Fitting a small helical binder to the flagellar export chaperone FliS

The site on FliS posed a problem of mixed chemistry. Leucines and aromatic rings lay among glycines, which offer little but backbone, and among charged side chains of both signs. A binder had to cover the nonpolar surface without stranding polar groups away from water. All structures and outcomes described here were computational predictions, and none came from an assay.

The target, from Gammaproteobacteria, had this sequence: MLIAGAQDRIAEARGAMERQQVARQGELVGKAISIVDNLRVSLDHSKGGELAGNLGDLYDYMQRRLVEANATSDPAILAEVHGLLGTVREGWEAIPAEFRHSAT

The starting design was a 74-residue minibinder: DDDEDTEANRLLSPEDRRFFRELRRAVRRGDAEAARRLARKHAEKIAASRELQGALLAVVDRPGYEAWLRKYGQ

In each round, a script made substitutions in the best design so far, and the variant was compared with that design.

The first round, p.Arg40Asp, made the modelled interaction weaker. Arg40, in the binder's third helix, had formed a salt bridge with target Glu90, whereas aspartate hydrogen-bonded to target Thr87. Placing a negative charge near the glutamate probably cost more than that bond returned, and arginine stayed.

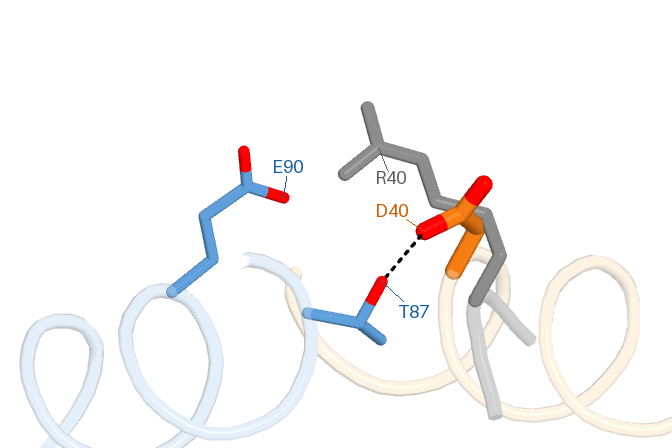
The p.Arg40Asp substitution beside Thr87 and Glu90, with the old side chain gray, the new one orange and target residues blue. Here and below, any dashes link polar atoms that lie close in one sampled model; some don't hold up in repeat predictions, and the text doesn't count them.

With p.Leu69Arg, the design outperformed the starting sequence in silico. Neither side chain at this position in the fifth helix made steady contact with FliS. Elsewhere, binder Phe20 gained packing against target Asn54 and binder Val60 a backbone hydrogen bond to target Ser102, while other contacts lapsed. The contacts gave no direct explanation, although arginine generally suits water better than leucine does. Arg69 was carried forward.

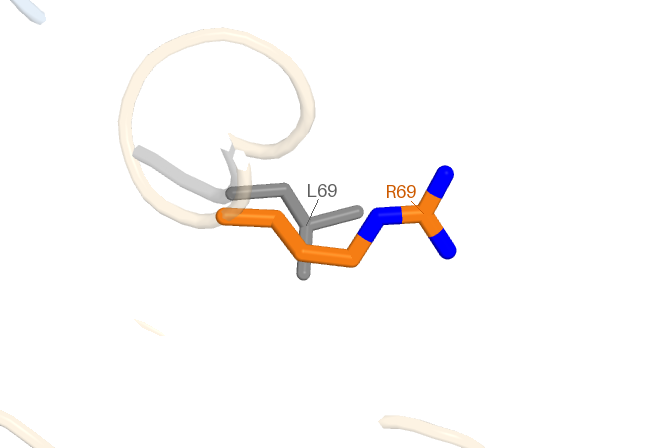
The p.Leu69Arg substitution, with no target residue near enough to be drawn.

The substitution p.Pro63Ala was expected to hurt badly and was dropped. Both proline and alanine rested against target His101, but the binder's recently gained contacts with target Asn54 and Ser102 disappeared. Proline restricts backbone rotation, so near the start of the fifth helix it may have held a useful geometry that alanine could not.

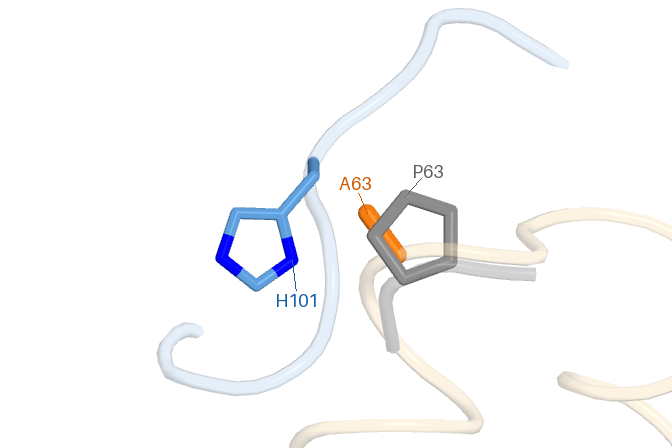
The p.Pro63Ala substitution next to target His101.

Next, p.Asn9Lys left the modelled interaction much weaker. Asn9, in the binder's first helix, had hydrogen-bonded to the backbone of target Glu50. Lysine found no steady partner, despite the acidic residue nearby. A short amide apparently suited this exposed backbone better than a long, flexible cation, and asparagine remained.

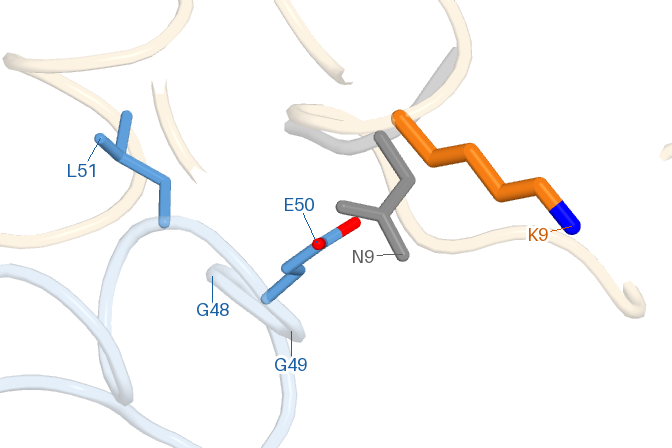
The p.Asn9Lys substitution with target Gly48, Gly49, Glu50 and Leu51.

The p.Ala58Leu variant underperformed in silico and was set aside. Ala58, in the fourth helix, had only grazed target Asp44 and Lys47. Leucine leaned on Lys47, but binder Arg62 lost its contact with that lysine, and the binder lost backbone hydrogen bonds to target Arg64 and Ser102. Hydrophobic bulk at this charged edge may have shifted the fit without burying much useful surface.

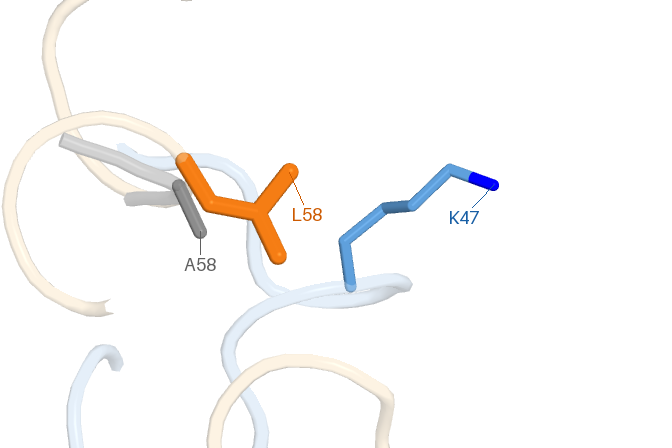
The p.Ala58Leu substitution beside target Lys47.

For p.Glu7Leu, the prediction was a far weaker interaction. Glu7, in the first helix, had by then been only marginally in touch with target Lys47. Leucine made a backbone-to-backbone hydrogen bond with it, but more distant contacts with target Asn54, Arg64 and Ser102 gave way as the third helix gained others. The local contacts did not explain so large a penalty. Leucine was not adopted.

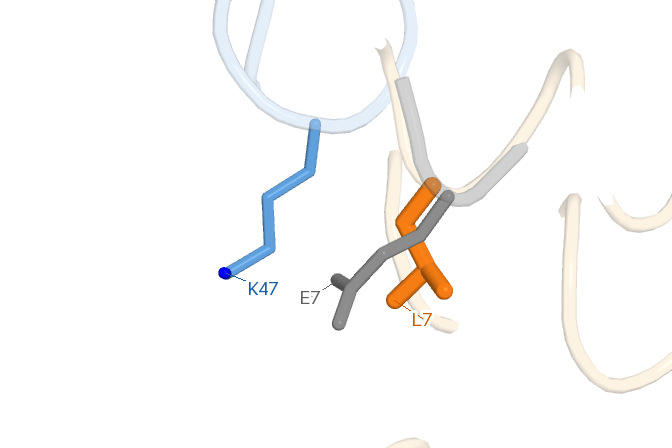
The p.Glu7Leu substitution near target Lys47.

The following round, p.Ala39Thr, made the modelled interaction stronger. Alanine in the third helix had scarcely reached target Leu84 and Thr87, while threonine packed against both. Its branched side chain, with a methyl and a hydroxyl, plausibly filled a small gap on this partly polar surface. Thr39 joined Arg69 in the best design so far.

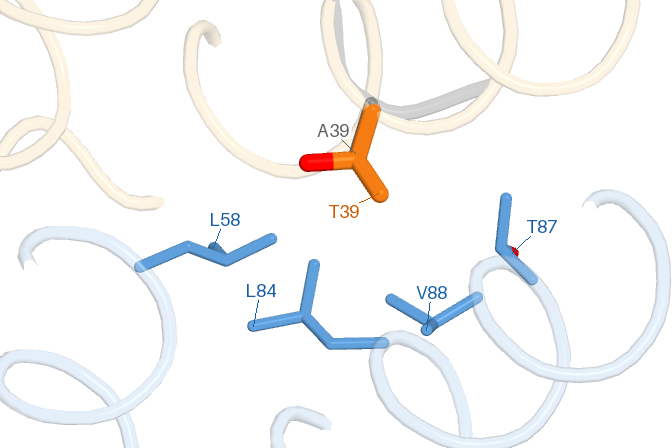
The p.Ala39Thr substitution among target Leu58, Leu84, Thr87 and Val88.

Introducing p.Gln53Tyr was expected to hurt. Gln53, in the fourth helix, had lain against target Ile95, and tyrosine extended that contact to Pro96 and Phe99. However, binder Leu56 lost its hold on Ile95, and binder Arg17 left target Glu50. The ring may have gained its contacts by disturbing existing ones, so touching more surface was no guarantee of a better fit. Glutamine was retained.

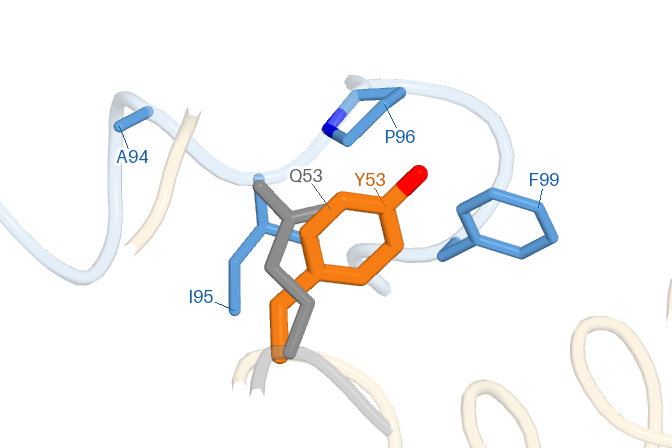
The p.Gln53Tyr substitution with target Ala94, Ile95, Pro96 and Phe99.

The pair p.Glu7Pro+p.His42Trp outperformed the best design so far in silico. Glu7 had no steady contact at this stage, whereas proline nestled against target Lys47, and neighboring binder Thr6 gained a hydrogen bond to that lysine's backbone. In the third helix, His42 had only brushed target Leu51 and Leu55. Tryptophan packed against both and against Val88, and hydrogen-bonded to target Asn54. An indole offers a broad nonpolar face with a hydrogen bond donor, while proline can stiffen the start of a helix. Either could have contributed, since neither was tested alone, and both were kept.

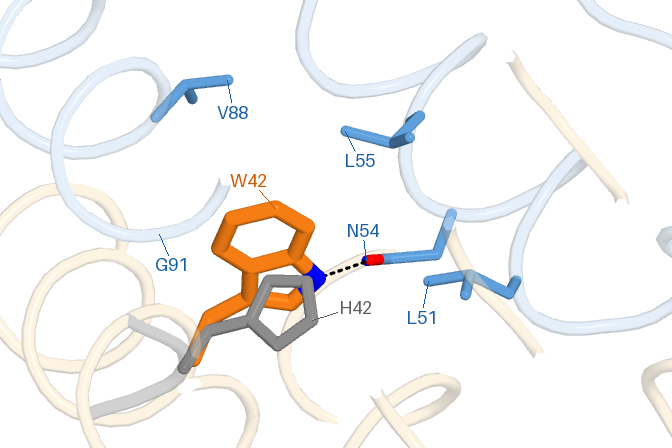
The p.His42Trp substitution among target Leu51, Asn54, Leu55, Val88 and Gly91.

After p.Arg21His, the modelled interaction was essentially unchanged. Arg21, in the second helix, had made a salt bridge with target Glu50, and histidine hydrogen-bonded to the same residue. A polar partner seemed sufficient there, even without a full positive charge. The design kept arginine.

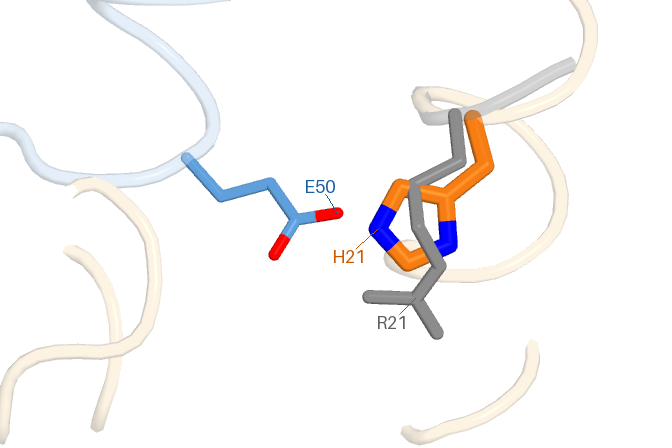
The p.Arg21His substitution facing target Glu50.

The p.Arg28Tyr variant performed about as well in silico as its parent and was not carried forward. Further along the second helix, it traded a salt bridge with target Asp57 for a glancing contact with target Arg64. The bridge may have been dispensable because binder Arg24 also paired with Asp57.

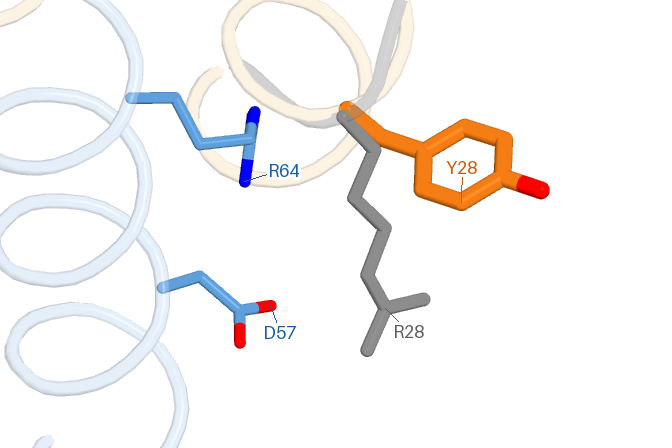
The p.Arg28Tyr substitution with target Asp57 and Arg64.

Together, p.Arg24Ile+p.Trp42Asn made the modelled interaction much weaker. Arg24, in the second helix, had hydrogen-bonded to the backbone of target Gly53, lain across Gly53, Asn54 and Asp57, and formed a salt bridge with Asp57. Isoleucine contacted only target Leu58. Asn42 lost the tryptophan's packing and hydrogen bond, merely skimming target Thr87 and Gly91. Binder Val27 also moved from target Asp57 and Tyr61 to Leu84, suggesting a shifted pose. The penalty could not be divided between the substitutions, and both were discarded.

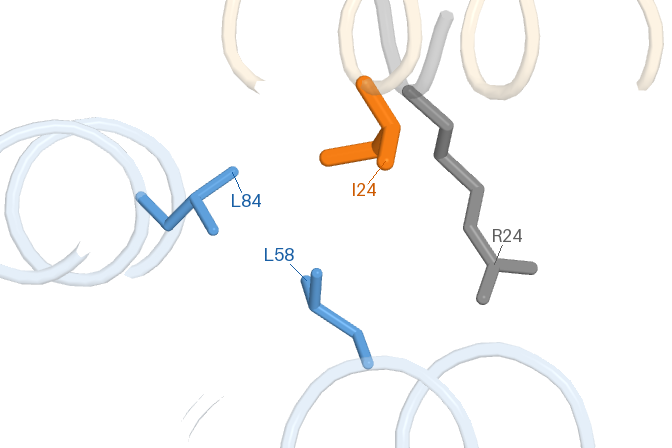
The p.Arg24Ile substitution with target Leu58 and Leu84, the old binder laid onto the new pose.

The substitution p.Arg40Gln was expected neither to help nor to hurt, so arginine stayed. Arg40 had now been hydrogen-bonding to target Thr87 as well as pairing with Glu90, and glutamine kept only a faint contact with Thr87. The earlier penalty for aspartate therefore probably reflected its negative charge more than the missing salt bridge, although the surrounding design had changed in between.

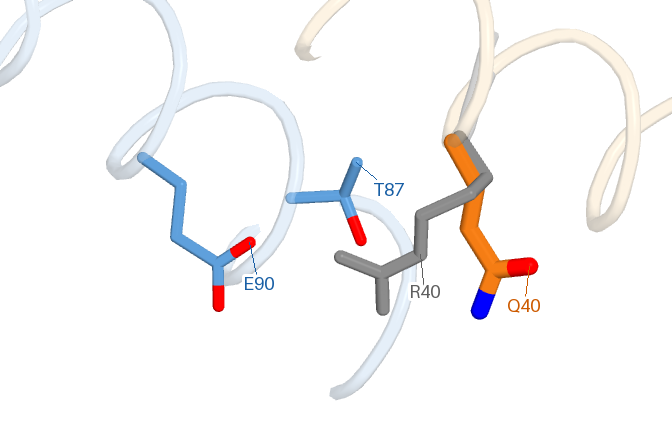
The p.Arg40Gln substitution beside target Thr87 and Glu90.

With p.Ala32Arg, predicted binding held level. Ala32, in the third helix, had sat just within reach of target Tyr61 and Glu80. Arginine formed a salt bridge with Glu80 but also pressed against the positively charged target Arg65. Attraction and repulsion may have cancelled, and alanine remained.

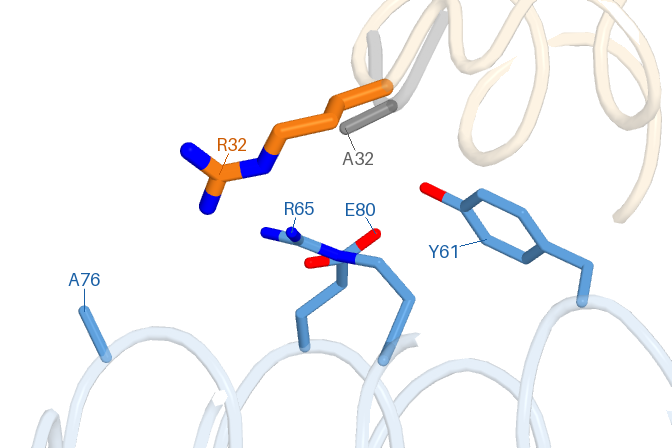
The p.Ala32Arg substitution with target Tyr61, Arg65, Ala76 and Glu80.

Making p.Phe20Ser had no clear effect in silico. The ring in the second helix had covered target Glu50, Leu51 and Asn54. Serine gave up Leu51 but hydrogen-bonded to Glu50 and Asn54, and binder Arg24 gained a salt bridge to Glu50. Polar bonds apparently compensated for lost packing at this mixed patch. Phenylalanine was kept.

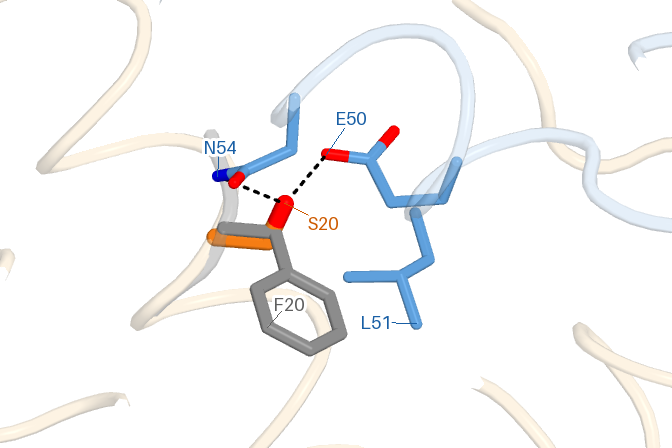
The p.Phe20Ser substitution against target Glu50, Leu51 and Asn54.

The p.Arg40Lys variant matched the best design so far in silico without replacing it. Lysine preserved the charge but made only fleeting contact with target Thr87 and Glu90, where arginine had bonded to both. As with glutamine, those bonds appeared to be optional.

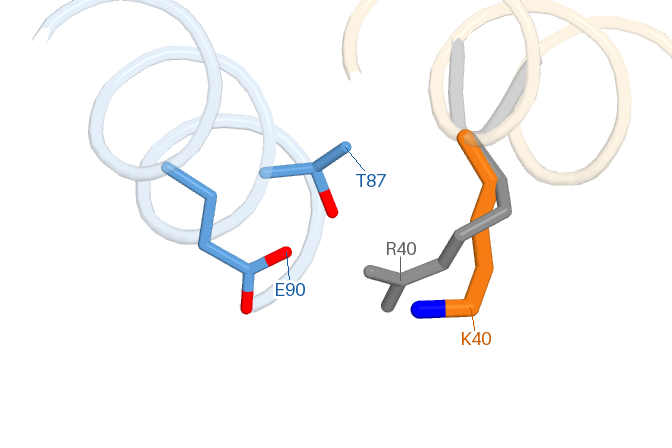
The p.Arg40Lys substitution near target Thr87 and Glu90.

The modelled interaction stayed about the same with p.Ala35Ile, which was not retained. Alanine in the third helix had already contacted target Tyr61, and isoleucine added Leu84. Meanwhile, binder Arg24 and Trp42 lost a packing contact and a hydrogen bond, respectively, with target Asn54, perhaps offsetting the extra burial.

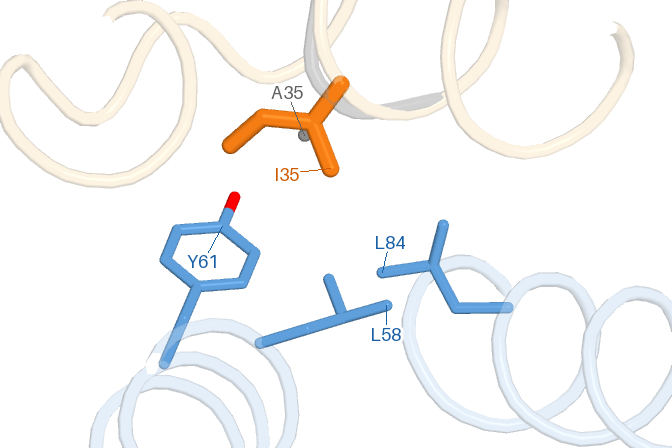
The p.Ala35Ile substitution with target Leu58, Tyr61 and Leu84.

In the next round, p.Leu57His underperformed severely in silico. Leu57, in the fourth helix, had fitted against target Trp92, Ile95 and Phe99. Histidine kept Ile95 and Phe99 but lost Trp92, and binder Asp61 lost its hydrogen bond to the backbone of target Ser102. A flat, polar imidazole was probably a poor match for this nonpolar cluster, so leucine stayed.

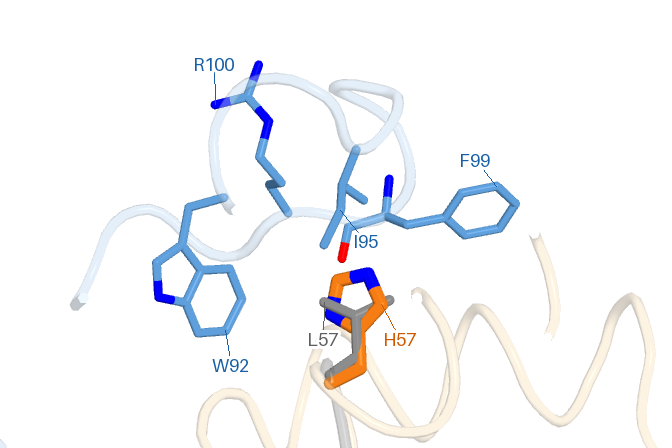
The p.Leu57His substitution among target Trp92, Ile95, Phe99 and Arg100.

The change p.Val60Ile left the modelled interaction much as it was. Both side chains, at the end of the fourth helix, packed against target Trp92, and isoleucine also reached Thr104. There seemed to be room for the extra carbon but little reward for it, and valine remained.

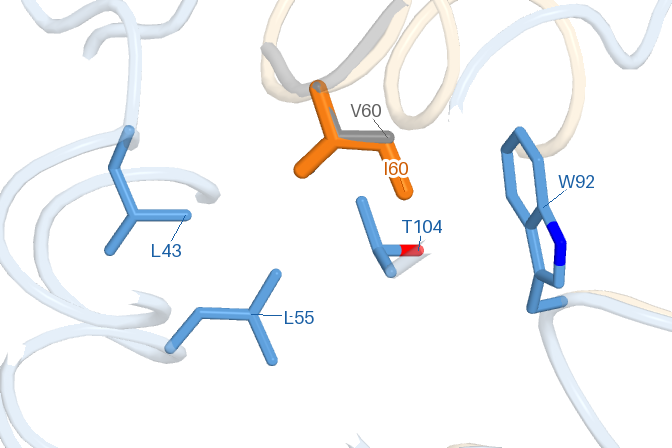
The p.Val60Ile substitution with target Leu43, Leu55, Trp92 and Thr104.

The best design overall carried p.Glu7Pro+p.Ala39Thr+p.His42Trp+p.Leu69Arg. It far outperformed the starting design in silico, and its interface was predicted with confidence.

Its sequence was: DDDEDTPANRLLSPEDRRFFRELRRAVRRGDAEAARRLTRKWAEKIAASRELQGALLAVVDRPGYEAWRRKYGQ

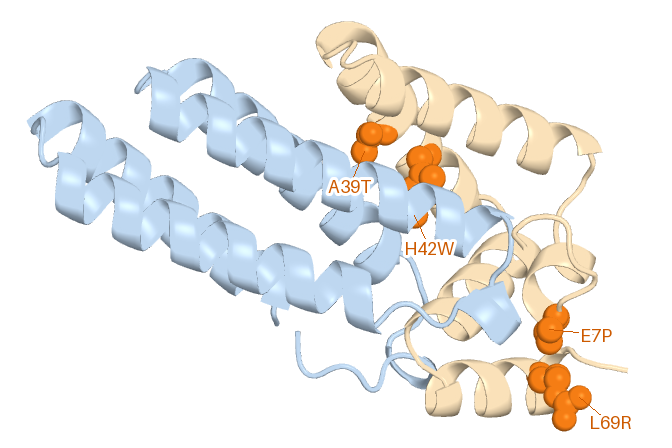
The final complex, with the target pale blue, the binder pale orange and the side chains that differ from the start shown as orange spheres.

The predictions favored a binder with closely fitted nonpolar side chains on the target's hydrophobic patches. Target Trp92, Ile95 and Phe99 called for an aliphatic residue such as binder Leu57, supported by Leu56 and by valine or isoleucine at position 60. Target Leu84 and Thr87 suited the small, branched Thr39. Tryptophan at binder position 42 covered target Leu51, Leu55 and Val88, and Arg24 served the polar stretch from target Gly53 to Asp57, although the evidence for each came only from paired substitutions.

At the margins, the predictions favored Asn9 bonding to the backbone of target Glu50 and Pro63 beside target His101. They also favored Arg69 away from the interface, and Pro7 when it accompanied Trp42. Salt bridges from binder positions 21, 28 and 40 were individually replaceable, and position 20 accepted either a ring or a small hydroxyl. The choices expected to hurt were an acid facing target Glu90, histidine at binder position 57, lysine at 9, alanine at 63, tyrosine at 53, and leucine at 7 or 58 beside target Lys47.